Substitutions in a minibinder against a DUF488 family protein

Target, a DUF488 family protein from Hyphomicrobiales: MIVSLGRDLTAALLAPDDFKALSLRLDASWPAGLSDEDIRSGLSEWGSLEDLSHVWVPVQQLRRLGPQDANWLSRFDAMIERAAQYGWTRKQAAEVRMHIDPFSRK

Starting binder, 92 residues: GPGLSPAERARLERRRAELEKQIAPLEDEMWKMQYKEYPRYKRAMKEKGKSRAGAREIARRYAERLEKKWPYFDREFGPLQKQLAAVEARLA

Predicted structure:
């Protein structure tokens, strides 16, 4: 699934039934040509930037963006458990690593 | 919806669970691929990522490698996801 994030930190969940990946897309509200430090500062209240391609995000923050029906929530929790098996969580699965789509920075 | 008997709903819920069980190993393979690609990316960044342009190129190639793996799974995922979507539409 893809999180589409505006510069005001408004988030929308795209492809919520795709549990094969978890990525961040910066939407068109972000100015072109921002420095890495400007992006880090702009994201600081939403997640903890690891590097150009990765950000640590509270799992509960993402879970609240999706459908709130029992089946979807169970599949989301299963995805986080899988992410934990591959070292893509920290703080006892309270946070998950997301891939940042570099093409959305254009 | 109103067109489903309890028996029909139960059958569709079992079919959904069966499809999800078939999809889960393929989802695991995609997450495992990210685990394998991550050290390659970190090594490339350490070796060639000191400049802004070099770091951005490495990040672009990393994203491309992740996206290029997708077609190898579409042959197995596509039919299963289509069947799952059809079951979910009937349960909605």
């Amino acid at each position: 699934m893809i999180v589409s994030l505006g510069r005001d930190l408004t988030a929308a969940l795209l492809a919520p039934d795709d549990f094969k990946a978890l990525s961040l897309r910066l939407d068109a509200s972000w100015p072109a040509g921002l420095s890495d430090e400007d992006i880090r500062s702009g994201l600081s209240e939403w997640g903890s930037l690891e590097d150009l391609s990765h950000v640590w995000v509270p799992v509960q923050q993402l879970r609240r963006l999706g459908p709130q029906d029992a089946n979807w929530l169970s599949r989301f929790d299963a995805m986080i458990e899988r992410a934990a098996q591959y070292g893509w969580t920290r703080k006892q699965a309270a946070e998950v690593r997301m891939h940042i789509d570099p093409f959305s920075r254009k | 919806g109103p067109g489903l008997s309890p028996a029909e709903r139960a059958r569709l819920e079992r079919r959904r669970a069966e499809l999800e069980k078939q999809i889960a190993p393929l989802e695991d393979e995609m997450w495992k691929m990210q685990y394998k690609e991550y050290p390659r990316y970190k090594r490339a960044m350490k070796e060639k990522g000191k400049s802004r342009a070099g770091a951005r190129e490495i990040a672009r190639r990393y994203a491309e490698r992740l996206e290029k793996k997708w077609p190898y799974f579409d042959r197995e995922f596509g039919p299963l996801q289509k069947q799952l979507a059809a079951v979910e539409a009937r349960l909605a």

The target site includes a pocket lined by F19, K20, A21, L22, M79, R82, A83, Y86 and W88, a basic patch formed by R75 and R82, and a polar stretch from E50 to H54. All structures and outcomes here are model predictions, untested by experiment. Each mutant is made from and compared with the current lead, initially the starting binder.

1. Q: Binder W31 fills the pocket and hydrogen-bonds to the backbone of target F19 and K20. How does predicted affinity change with W31->D? A: It falls sharply, and the model cannot place the binder reliably. A small, charged aspartate probably cannot replace the broad indole ring in this largely nonpolar pocket.

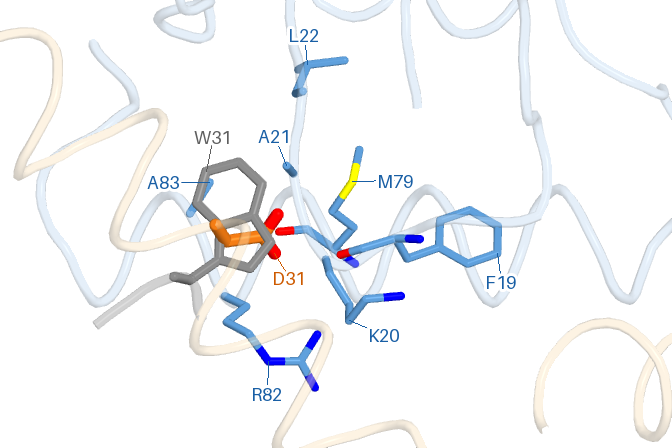
W31->D with target residues including F19, K20, M79 and R82; the old side chain is gray, the new one orange and the target's residues blue. Each close-up shows one of several predicted models, with close polar atoms joined by dashes; the discussion ignores those that don't recur across predictions.

2. Q: Binder Y41 lies against target D51, S53 and H54, hydrogen-bonding to the first two. True or false: Y41->F weakens predicted binding. A: True, greatly, and no dependable bound arrangement emerges. Phenylalanine lacks only the hydroxyl, suggesting that the starting binder relies on those hydrogen bonds.

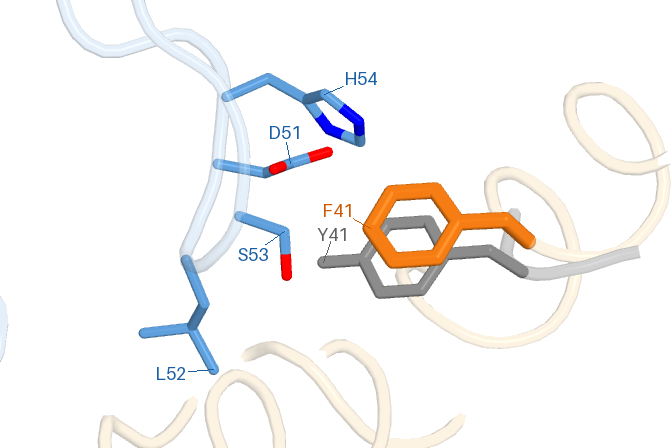
Y41->F beside target D51, L52, S53 and H54.

3. Q: Binder M30, in helix 1, rests against target K20. Is it true that M30->S leaves predicted binding unaffected? A: No, it rises, and this mutant becomes the current lead. Serine keeps the contact and adds a hydrogen bond to the target K20 backbone, which may outweigh binder W70 losing touch with that lysine.

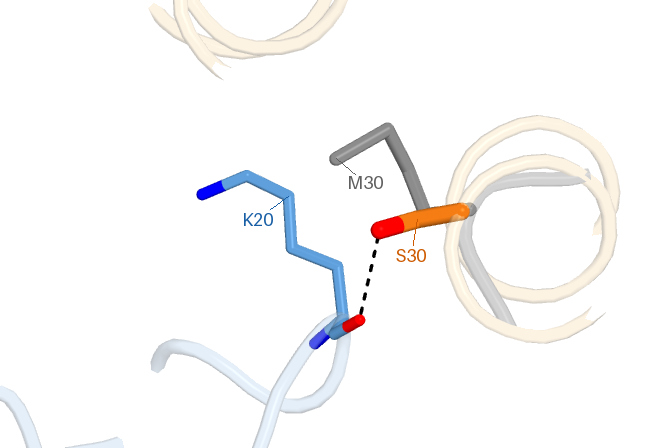
M30->S beside target K20.

4. Q: Binder D74, in helix 2, forms a salt bridge with target K20 but sits near the like-charged target D18. Is D74->N bad news for predicted binding? A: Yes, very bad news. Asparagine makes no lasting contact, and binder A59 and F73 part from target L52 and K20, respectively. The attraction to lysine seems to matter more than any repulsion from aspartate.

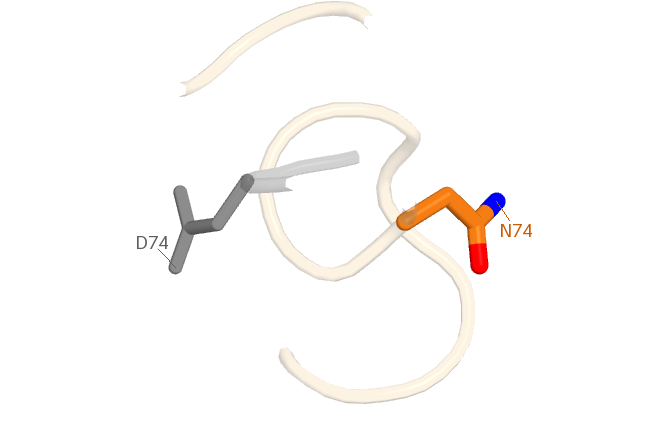
Close-up of D74->N on the binder.

5. Q: Binder A24, in helix 1, only grazes target R82. Identify the impact of A24->E on predicted binding strength. A: It is essentially unaffected, and the substitution is not kept. Glutamate forms a salt bridge with target R82, but the cost of shedding water and fixing a flexible side chain may cancel the gain.

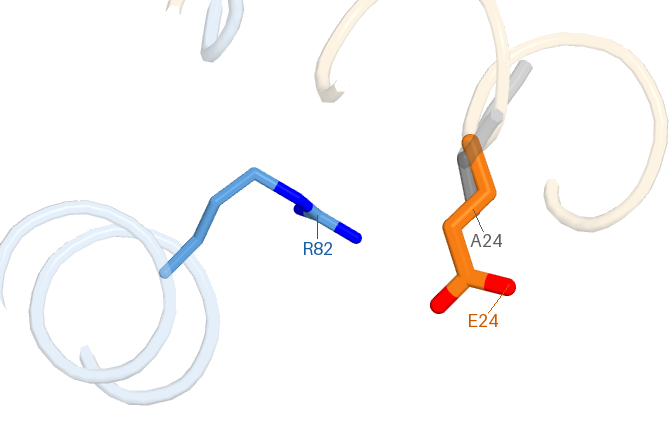
A24->E beside target R82.

6. Q: Binder K32, in helix 1, leans on target Y86. Could K32->G cost the binder some of its grip? A: Yes, the predicted grip loosens. Glycine hardly reaches the tyrosine, and its flexibility may also unsettle the helix next to binder W31.

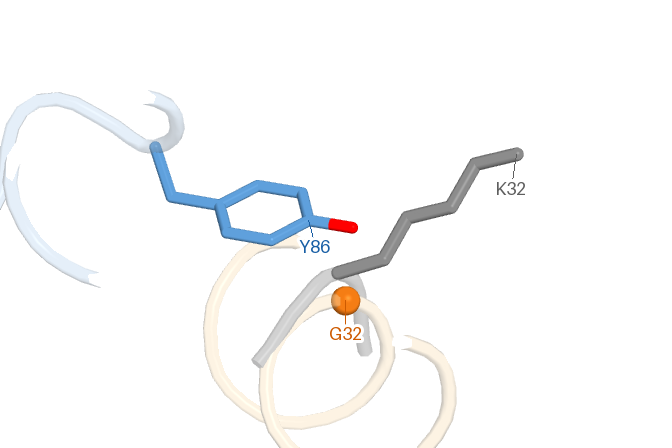
K32->G beside target Y86.

7. Q: Binder Y62, in helix 2, covers target S53, H54 and H99 and hydrogen-bonds to H54. Describe the change in predicted affinity with Y62->D. A: It falls steeply. Aspartate holds no consistent contact with the target, probably because it lacks the reach and flat surface of the aromatic ring.

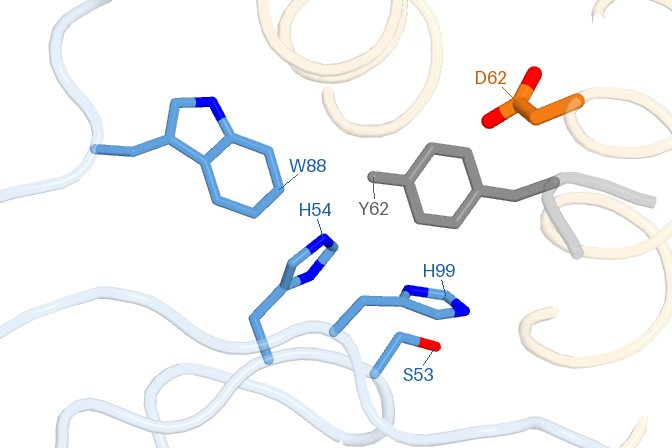
Y62->D with target S53, H54, W88 and H99.

8. Q: Binder E27 touches target F19 and K20 and forms salt bridges with target R75 and R82. True or false: E27->R makes a weaker binder. A: True, it is predicted to be much weaker. The binder docks differently, with the new arginine hydrogen-bonded to the backbone of target R64. Repulsion from the basic patch is a likely cause.

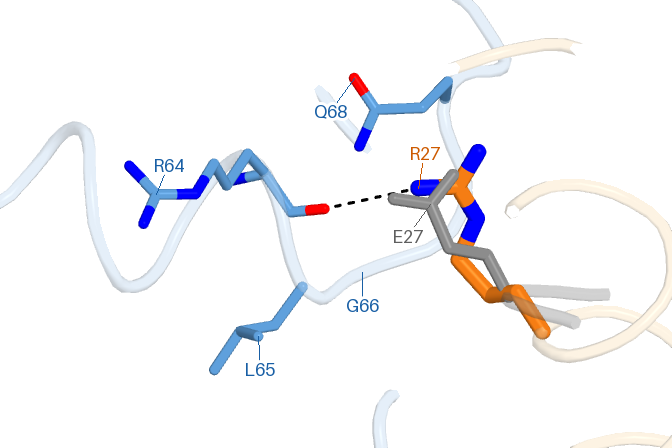
E27->R with target R64, L65, G66 and Q68.

9. Q: Binder Y35, in helix 1, sits against target Y86. Is it true that Y35->A leaves predicted binding unaffected? A: Yes, essentially, so the current lead stands. Alanine still touches target Y86, suggesting that a large ring adds little at this position.

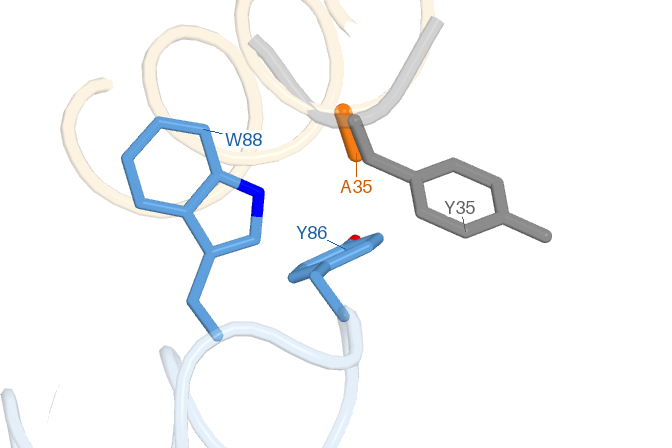
Y35->A with target Y86 and W88.

10. Q: Binder Y41 hydrogen-bonds to target D51 and S53 and also contacts target H54. Is Y41->W bad news for binding? A: Yes, predicted binding is far weaker. Tryptophan touches the same three residues without the hydrogen bonds, and binder K42 loses its salt bridges to target E50 and D51. The larger ring may crowd this polar stretch.

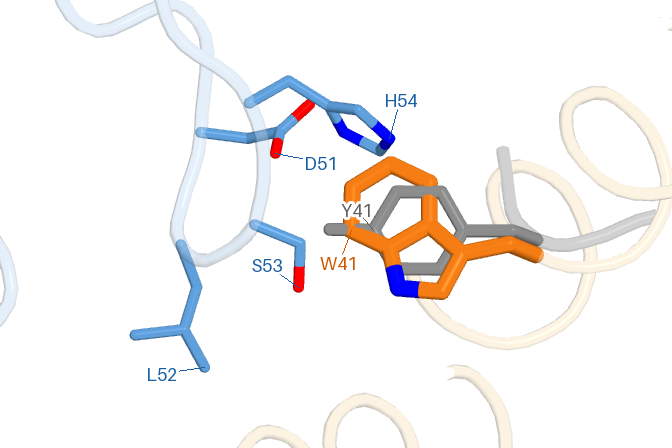
Y41->W beside target D51, L52, S53 and H54.

11. Q: Binder K32 lies against target Y86. Identify the impact of K32->H on predicted binding strength. A: It decreases greatly. Histidine still meets target Y86, but binder D28 loses its packing against that ring, and binder Y41 loses its hydrogen bond to target S53. A rigid ring in place of a flexible chain may shift how the helix sits.

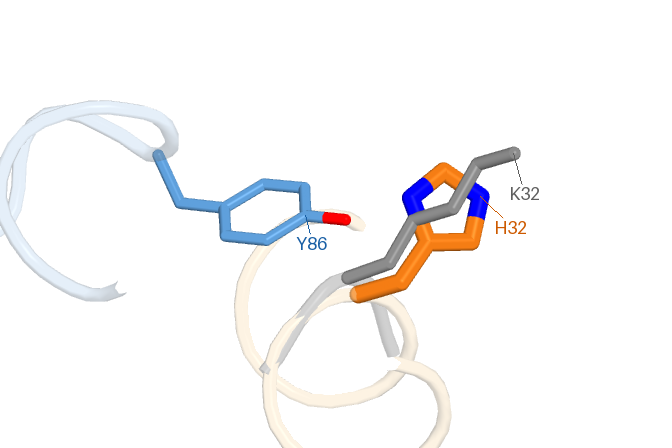
K32->H beside target Y86.

12. Q: Binder E27 pairs with target R75 and R82 while touching target F19 and K20. Could E27->L cost the binder some grip? A: No, the predicted grip stays about as before, and the current lead is unchanged. Leucine nestles against target F19, K20 and R82, though both salt bridges go, as does one from binder D28 to target R82. Nonpolar packing apparently makes up for the lost charge pairs.

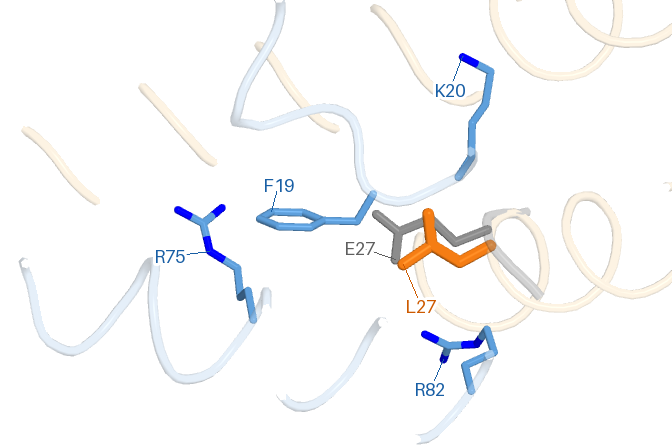
E27->L with target F19, K20, R75 and R82.

13. Q: Binder F77, in helix 2, contacts target K20. Describe the change in predicted affinity with F77->I. A: It rises, and this mutant, carrying M30->S/F77->I, becomes the current lead. Isoleucine keeps the contact, binder W70 returns to target K20, and binder Q81 gains a hydrogen bond to target R75. Binder E88 also no longer sits near the like-charged target D17. The smaller side chain may let helix 2 settle more favorably.

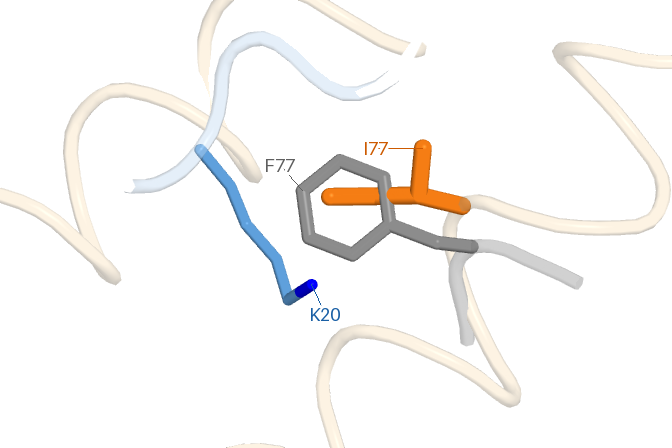
F77->I beside target K20.

14. Q: Binder D28 touches target R82 and Y86 and hydrogen-bonds to the latter. True or false: D28->F weakens predicted binding. A: True, by a wide margin, and the model finds no trustworthy placement. Phenylalanine cannot make that hydrogen bond and may be too bulky for the pocket's rim.

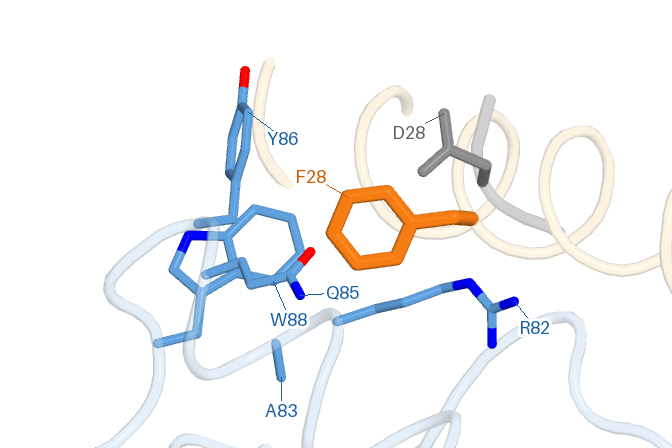
D28->F with target R82, A83, Q85, Y86 and W88.

15. Q: In the current lead, binder Y41 still contacts target D51, S53 and H54, hydrogen-bonding to the first two. Is it true that Y41->F leaves predicted binding unaffected here? A: Yes, essentially, and tyrosine is retained. Phenylalanine keeps the packing without the hydrogen bonds, while binder E88 loses one to target N71. The contrast with mutant 2 suggests that M30->S/F77->I steadies the interface enough to make the hydroxyl dispensable, though neither substitution can be credited alone.

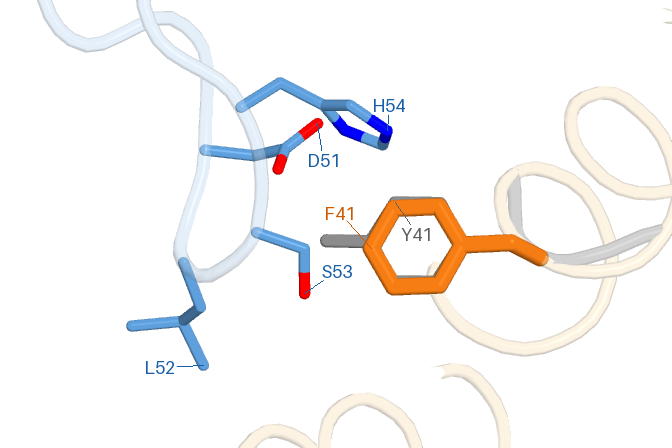
Y41->F with target D51, L52, S53 and H54.

16. Q: Binder K32 rests on target Y86. Is the charge reversal K32->E bad news for predicted binding? A: No, it is neither good nor bad, and it is not carried forward. Glutamate keeps the contact. Taken with the glycine and histidine mutants, this suggests that a flexible side chain of some length matters more than its charge.

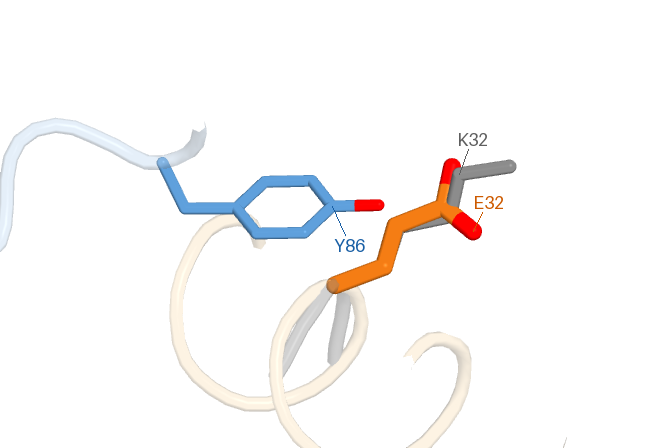
K32->E beside target Y86.

17. Q: Binder W31 contacts the whole pocket lining and hydrogen-bonds to the backbone of target F19 and K20. Identify the impact of W31->H on predicted binding strength. A: It decreases sharply, leaving the binder's placement uncertain. Histidine is aromatic and can donate a hydrogen bond but, like aspartate, is probably too small and polar to fill the pocket.

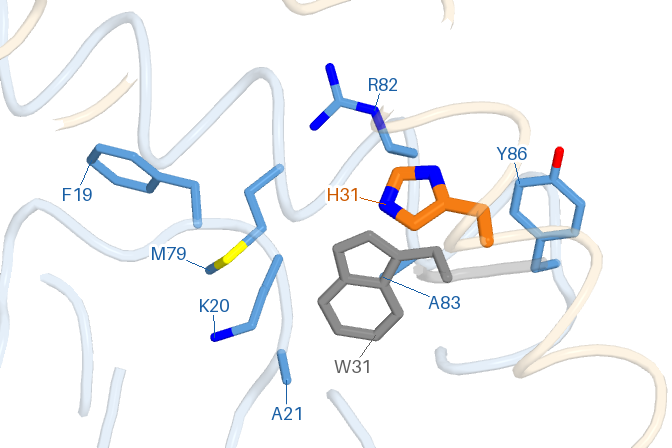
W31->H with target residues including F19, K20, M79 and Y86.

The best design overall carries M30->S/F77->I and is predicted to bind far better than the start, with a confidently modelled interface.

Final binder: GPGLSPAERARLERRRAELEKQIAPLEDESWKMQYKEYPRYKRAMKEKGKSRAGAREIARRYAERLEKKWPYFDREIGPLQKQLAAVEARLA

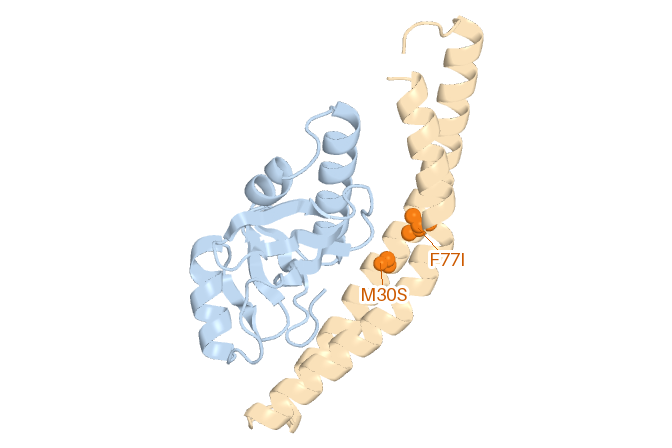
The final complex, with the target pale blue, the binder pale orange and the side chains that differ from the start as orange spheres.

Against this target, the predictions favor a tryptophan at binder position 31 to fill the pocket and a tyrosine at 62 against target S53 and H54. They also favor surrounding target K20, with binder S30 bonding to its backbone, D74 pairing with its charge and I77 packing alongside. Near target R82 and Y86, the binder does well with glutamate or leucine at 27, aspartate at 28 and a flexible lysine or glutamate at 32, while positions 24 and 35 tolerate the changes tried. At binder position 41, facing the polar stretch, tyrosine is the safer choice, since phenylalanine serves in the final design but not in the starting one.

The predictions disfavor shrinking the aromatic anchors at binder positions 31 and 62, neutralizing 74, pointing arginine from 27 at the basic patch, adding bulk at 28 or 41, and placing glycine or histidine at 32.